# Mutational analysis of a minibinder against a ribonuclease P protein

The starting design is a 65-residue helical minibinder modelled against the protein component of bacterial ribonuclease P. All structures and effects on binding described here come from prediction, not from laboratory tests.

Target: MRLNNPQDFKRCFQNGKRVKNRAFVLHFVENGGLPARFGVNIAKSKIKKAVERNKIKRVAREAFRRKHLEGLDIVLILRNEKNFNQSECSILINEVFDSLKKNELLTNKNN

Starting design: MDDLFKEVAKYLDPEQQERLRRYYERISSSEERRAFLEILRSIKNDAEKLREFADFVASRLDEEQ

The predicted pose of the binder on its target:
Amino acid sequence: MRLNNPQDFKRCFQNGKRVKNRAFVLHFVENGGLPARFGVNIAKSKIKKAVERNKIKRVAREAFRRKHLEGLDIVLILRNEKNFNQSECSILINEVFDSLKKNELLTNKNN
Amino acid sequence: MDDLFKEVAKYLDPEQQERLRRYYERISSSEERRAFLEILRSIKNDAEKLREFADFVASRLDEEQ
Repeated sequence: MRLNNPQDFKRCFQNGKRVKNRAFVLHFVENGGLPARFGVNIAKSKIKKAVERNKIKRVAREAFRRKHLEGLDIVLILRNEKNFNQSECSILINEVFDSLKKNELLTNKNN
Repeated sequence: MDDLFKEVAKYLDPEQQERLRRYYERISSSEERRAFLEILRSIKNDAEKLREFADFVASRLDEEQ
């Protein structure tokens, strides 16, 4: 699922919610009941080698798929490369998605 | 334009500032330019969100395809 429309990015940053850990942040917003859409963003300034960036992107897309999220547009951003290695990246990515799910449960409880 | 970039610059390092400016200058669509400015205006007082948006923009600049 692609997220490439500028207005969709705008909604995530302007109107969306945010969860983070020491390496990654998710910006996310409801998309009106459509299937979930996901973009993963890793700048060269964070990780120079394309091979390494592509490995993290694959881990992120697999984690997204396994969470079975619906009705959300989601942007994942690598914010801190100091905590990067292959095994830690998988753990940290799954952790931040778990934080998103907890945020949605708490938000639903308070509504 | 120049006022908004000056306002957000205090939260960003010089490289992050340059990436925001380069990305904005590469936008040819007026709708995309407006969306970019609206994002910046909405987060201009949040240093963490500004830095995250700058990282997002850097990733978009890197993905030329």

Binder helix 4 lies across the target's sheet, placing Glu52 by target Arg18 and His27, and Phe56 among target Phe9, Phe13, Asn41, Val75 and Ile77. Binder helix 3 rests on the target helix bearing Pro6, Lys10 and Gln14. Each step mutates the incumbent, the best binder so far.

## Step 1. Position 52

Predicted affinity following Glu52 to Asn, with the incumbent as reference, decreases sharply. In helix 4, Glu52 forms a salt bridge with target Arg18, hydrogen-bonds to target His27 and touches target Val25. The mutant has no reliable placement. Asparagine can hydrogen-bond but is neutral, so the lost charge is a likely cause.

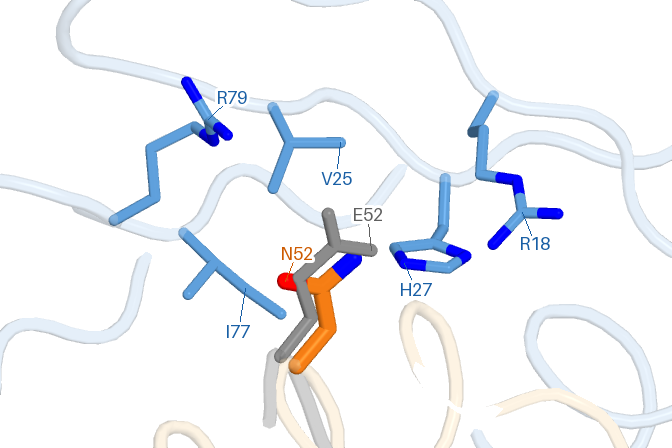
Glu52 to Asn near target Arg18, His27 and Arg79, with the old side chain gray, the new one orange and target residues blue. The close-ups each come from a single predicted structure, whose polar contacts are dashed; the description keeps to bonds found in a majority of the models.

## Step 2. Position 52

If Glu52 to Met is applied, binding is predicted to go down steeply, and no dependable complex emerges. Methionine has comparable reach but cannot form a salt bridge with target Arg18, suggesting that filling the space is insufficient.

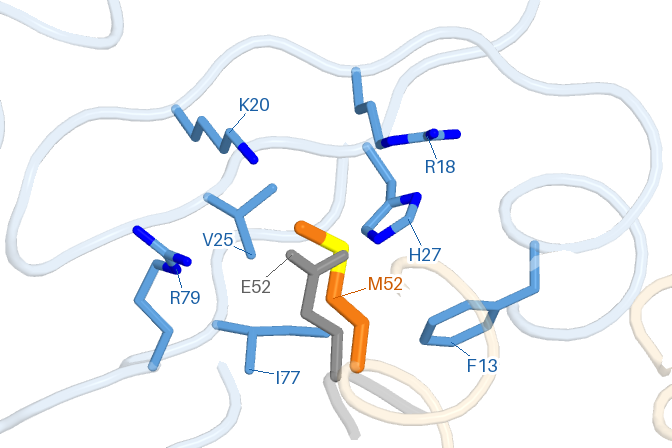
Glu52 to Met near target Arg18, Val25 and His27.

## Step 3. Positions 19, 52, 53 and 56

Consider Arg19 to Tyr, Glu52 to Val, Phe53 to Ile and Phe56 to Leu. Relative to the incumbent, computed affinity is greatly lowered, and the binder's position becomes uncertain. The set removes the acid at 52, the hydrogen bond from Arg19 in helix 2 to target Ser45, and both aromatic rings that meet target Phe13. Their individual costs cannot be separated.

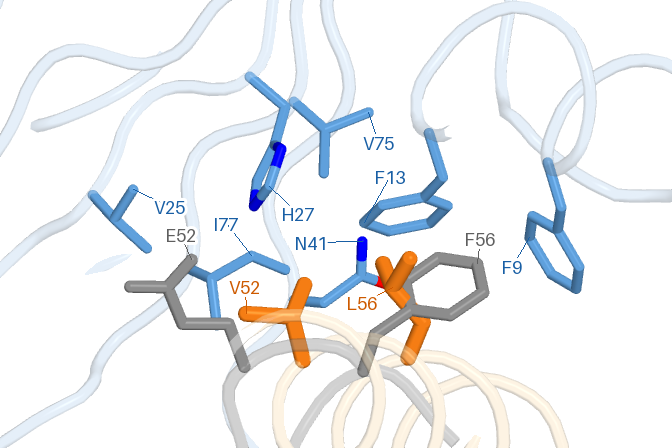
Phe56 to Leu and Glu52 to Val near target Phe9, Phe13, His27 and Ile77.

## Step 4. Positions 19, 53, 58 and 63

Following Arg19 to Gln, Phe53 to Leu, Ala58 to Leu and Glu63 to Asp, predicted affinity decreases markedly. The model cannot settle on a complex. Leucine might cover target Phe13 less well than Phe53, or crowd target Ala43, which Ala58 only grazes. The acid paired with target Lys57 is also shortened, and no single cause is established.

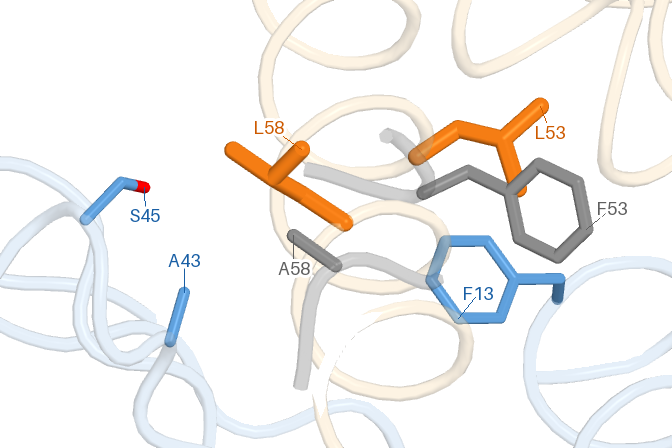
Phe53 to Leu and Ala58 to Leu near target Phe13, Ala43 and Ser45.

## Step 5. Position 52

If Glu52 to Tyr is applied, expected binding goes far down, again without a reliable placement. Tyrosine offers a hydroxyl and a broad ring, but apparently neither replaces a carboxylate beside target Arg18 and His27. The starting design remains the incumbent.

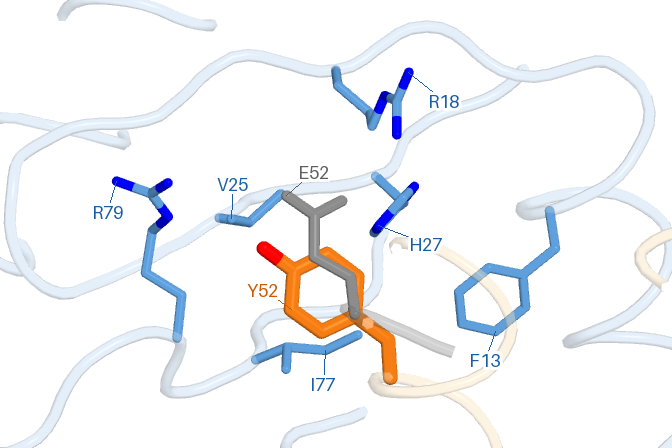
Glu52 to Tyr near target Arg18, His27 and Arg79.

## Step 6. Position 39

Consider Ile39 to Thr. Predicted affinity is neither appreciably raised nor lowered, and the mutation is not retained. In helix 3, Ile39 lies against target Lys10 and Phe13, whereas threonine keeps only the Phe13 contact. A smaller branched side chain seems adequate here.

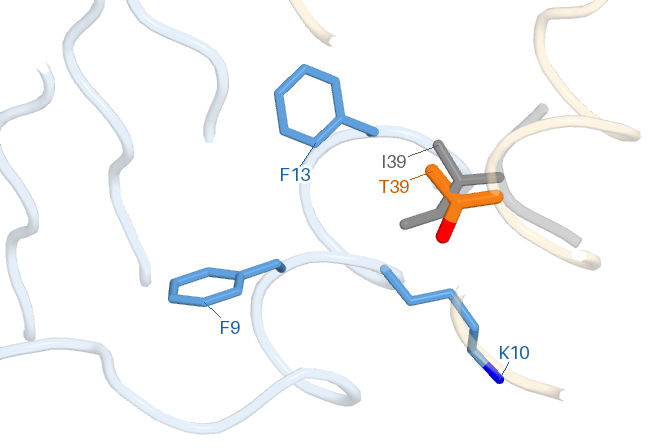
Ile39 to Thr near target Phe9, Lys10 and Phe13.

## Step 7. Position 52

Modelled affinity following Glu52 to Asp increases, and this variant becomes the incumbent. Aspartate preserves the interactions with target Arg18, Val25 and His27, and adds packing against His27 and a salt bridge to target Arg79. Binder Glu48 and Asp55 also engage Arg79, while Glu48 releases target Lys20 and binder Ser59 loses its hydrogen bond to the target Ile42 backbone.

The shorter acid plausibly fits better between the two arginines. Asparagine is nearly the same shape, so the contrast with step 1 points to charge.

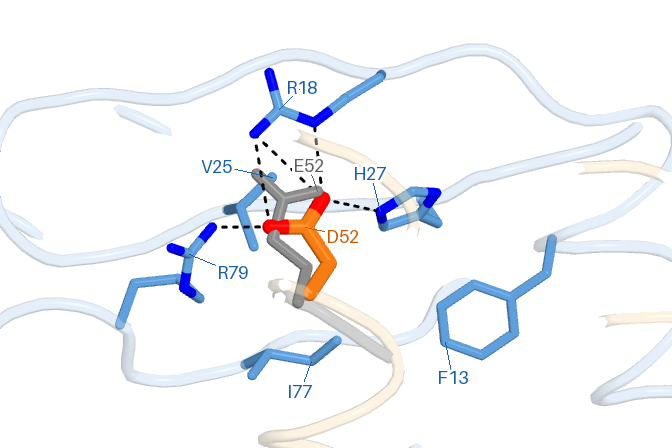
Glu52 to Asp near target Arg18, His27 and Arg79.

## Step 8. Position 59

If Ser59 to Ala is applied, binding is predicted to stay roughly flat, so serine is kept. Alanine, in helix 4, loses serine's hydrogen bond to target Asn41 but still fits against target Asn41, Ile42 and Ala43. The hydroxyl appears to contribute little.

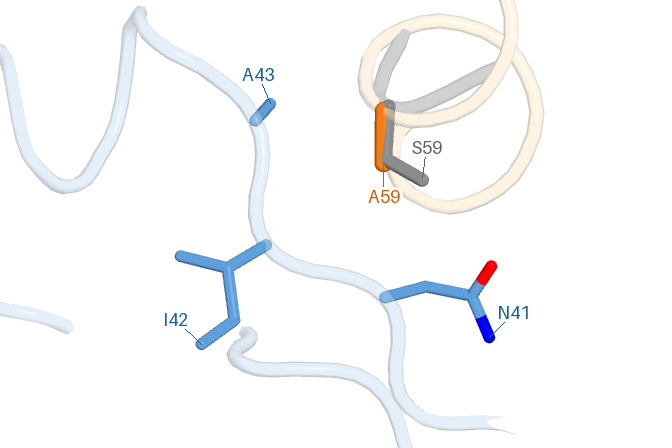
Ser59 to Ala near target Asn41, Ile42 and Ala43.

## Step 9. Positions 31, 48, 53 and 58

Consider Glu31 to Gln, Glu48 to Gln, Phe53 to Tyr and Ala58 to Val. Computed affinity is lowered substantially, and no trustworthy complex is obtained. Binder residues 31 and 58 previously made only glancing contact. Neutralizing Glu48 forfeits salt bridges to target Arg18 and Arg79, and Tyr53 brings a hydroxyl to the nonpolar contact with target Phe13. Either could contribute, but neither is tested alone.

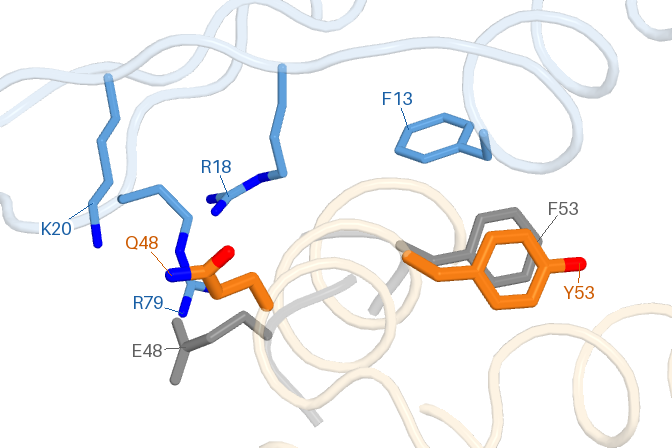
Glu48 to Gln and Phe53 to Tyr near target Phe13, Arg18 and Arg79.

## Step 10. Position 39

Predicted affinity following Ile39 to Tyr decreases, and isoleucine stays. Tyrosine keeps contact with target Phe13 but exchanges target Lys10 for Gln14. Binder Glu38 loses its salt bridge to Lys10, and binder Arg19 its bond to target Ser45, although binder Glu48 regains target Lys20. Since threonine is tolerated, the ring's bulk may be shifting helix 3.

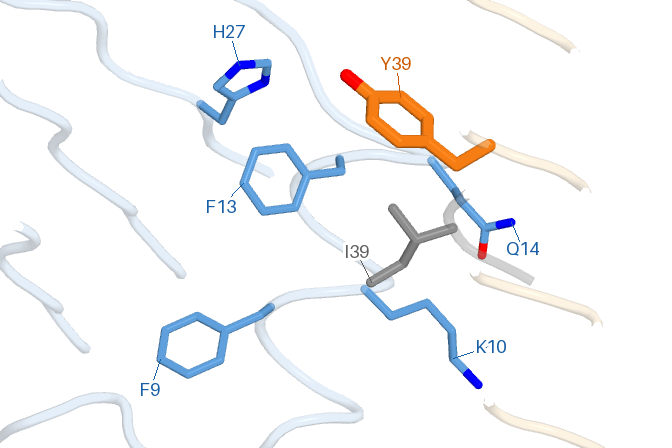
Ile39 to Tyr near target Lys10, Phe13 and Gln14.

## Step 11. Position 63

If Glu63 to Leu is applied, expected binding stays about level, and the incumbent is unchanged. The salt bridge to target Lys57 disappears, as does the bond from binder Arg19 to target Ser45, and leucine finds no lasting partner. At the end of helix 4, the ion pair is probably too exposed to add much.

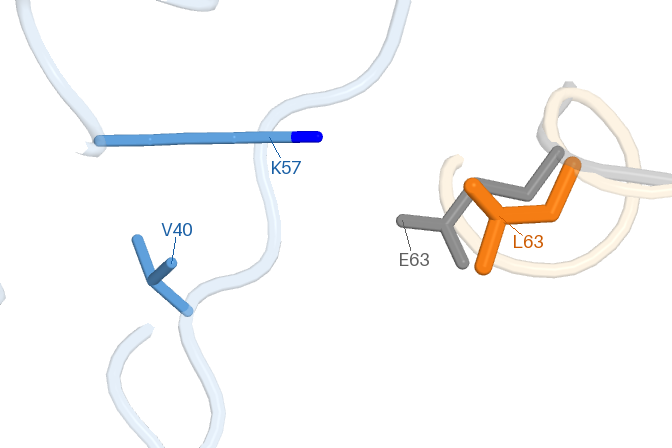
Glu63 to Leu near target Val40 and Lys57.

## Step 12. Position 19

Consider Arg19 to Ile. Modelled affinity is essentially unaltered, and arginine is kept. Isoleucine cannot hydrogen-bond to target Ser45 and makes no persistent contact. In agreement with step 11, this bond from helix 2 appears dispensable.

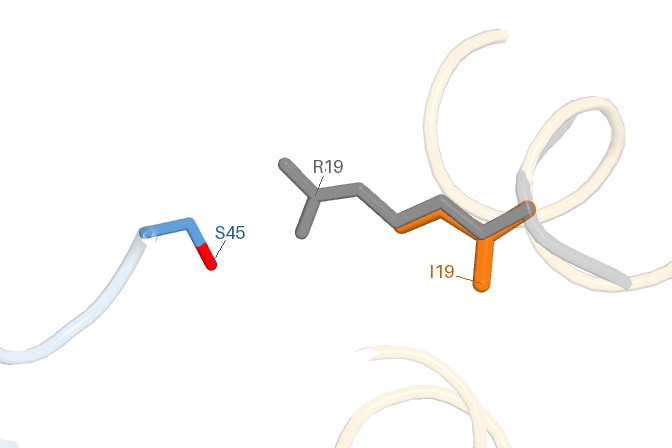
Arg19 to Ile near target Ser45.

## Step 13. Positions 32, 39, 56 and 60

Following Glu32 to Lys, Ile39 to Phe, Phe56 to Met and Arg60 to Leu, predicted affinity decreases, and the set is discarded. Met56 retains target Phe9, Phe13 and Asn41 but misses Val75 and Ile77 on the sheet. Lys32 leaves target Pro6, while Leu60 still meets target Phe9.

Phe39 adds contact with target Gln14 and, as with Tyr39, the salt bridge from binder Glu38 to target Lys10 is lost. New polar contacts, including binder Asp46 with target Arg18, do not appear to compensate. Reduced packing at 56 and bulk at 39 are both plausible causes.

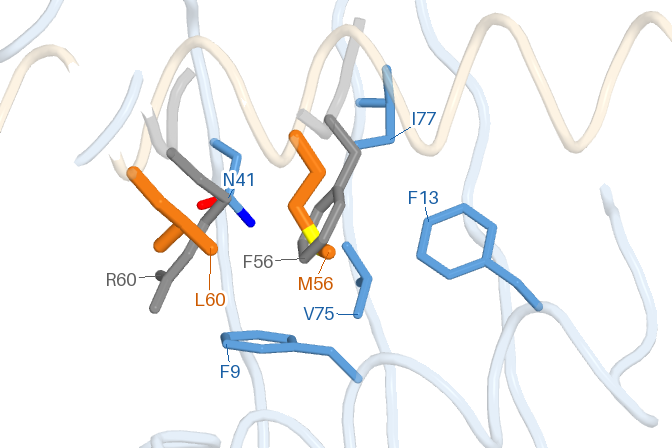
Phe56 to Met and Arg60 to Leu near target Phe9, Phe13, Val75 and Ile77.

## Step 14. Positions 25, 35, 39 and 42

If Glu25 to Arg, Ala35 to Ile, Ile39 to Thr and Ser42 to Gly are applied, binding is predicted to go up, and this variant becomes the incumbent. In helix 3, Ile35 keeps alanine's contacts with target Pro6 and Lys10 and extends to Gln7. Thr39 touches only target Lys10, and Gly42 largely gives up target Gln14. Position 25 has no stable target contact before or after.

Binder Ile43 now reaches target Phe13, and binder Lys49 hydrogen-bonds to that residue's backbone, while binder Glu48 loses target Arg79 and binder Phe56 loses target Val75. More bulk at 35 with less at 39 and 42 may seat the helix better, though no single mutation can be credited.

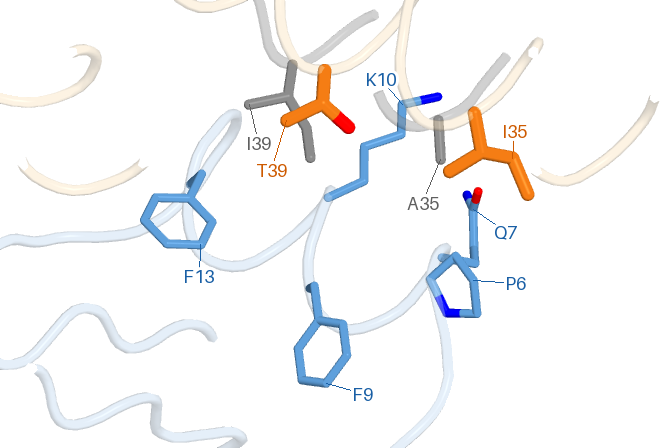
Ala35 to Ile and Ile39 to Thr near target Pro6, Gln7, Lys10 and Phe13.

## Step 15. Positions 35, 38, 48 and 59

Consider Ile35 to Trp, Glu38 to Gln, Glu48 to Leu and Ser59 to Ala. Computed affinity is strongly lowered, and none is carried forward. Gln38 hydrogen-bonds to target Lys10 and Leu48 touches target Arg18, but both salt bridges are gone. Trp35 gains a hydrogen bond to the target Pro6 backbone but loses Gln7, and binder Arg19 comes close to the similarly charged target Lys46.

Ala59 again lacks the hydrogen bond to target Asn41, a loss tolerated in step 8. The missing acids or the bulky tryptophan are therefore likelier causes.

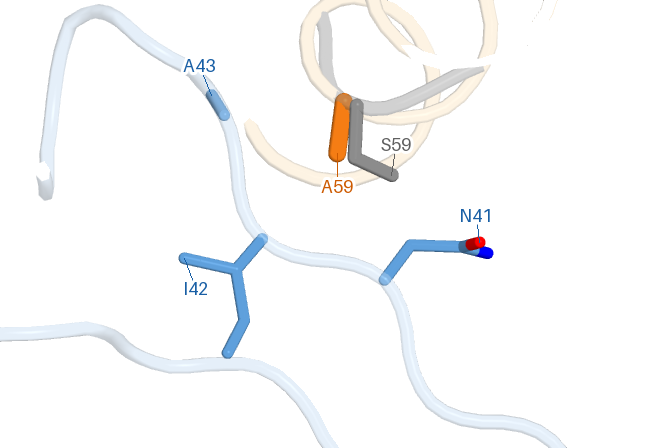
Ser59 to Ala near target Asn41, Ile42 and Ala43.

## Step 16. Position 46

Predicted affinity following Asp46 to Ser decreases sharply, with no reliable placement, and aspartate is kept. Asp46 sits in the loop before helix 4 without lasting target contact, so contacts do not explain the result. It might stabilize the binder's fold or attract the basic target from a distance.

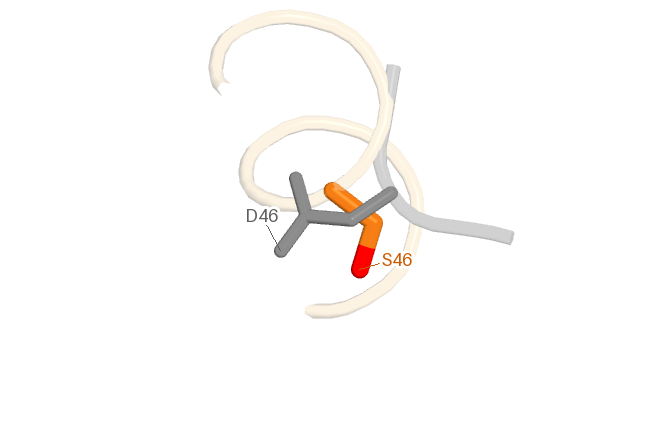
Asp46 to Ser, with no target residue close enough to be drawn.

## Final design and interface preferences

The best design is that of step 14, carrying Glu25 to Arg, Ala35 to Ile, Ile39 to Thr, Ser42 to Gly and Glu52 to Asp. It is predicted to bind far better than the starting design, with a confidently modelled interface.

Final design: MDDLFKEVAKYLDPEQQERLRRYYRRISSSEERRIFLETLRGIKNDAEKLRDFADFVASRLDEEQ

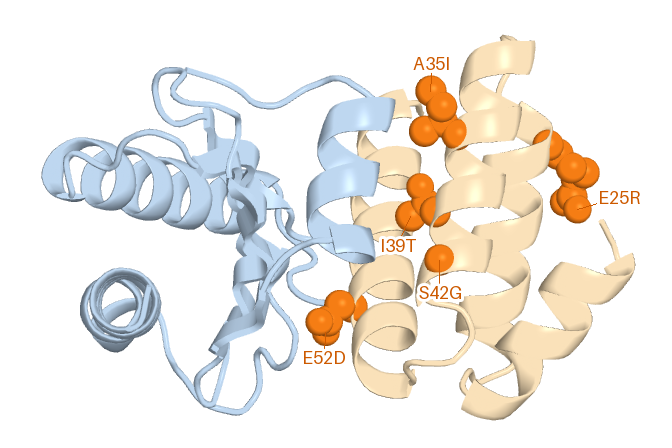
The final complex, with the target pale blue, the binder pale orange and side chains that differ from the start as orange spheres.

The predictions favor acids facing the target's basic residues, most clearly a short one at binder position 52, between target Arg18 and Arg79 and beside His27. Less direct evidence, from combined mutations, supports binder Glu38 and Glu48 against target Lys10 and Arg18, and binder Phe53 and Phe56 on the hydrophobic patch around target Phe13. Along helix 3, the favored combination is Ile35 with small residues at 39 and 42.

The polar contacts of binder positions 19, 59 and 63 appear optional. The changes to avoid, according to the predictions, are a neutral residue at 52, an aromatic ring at 39, serine in place of Asp46, and combinations that remove interface acids or replace the paired phenylalanines.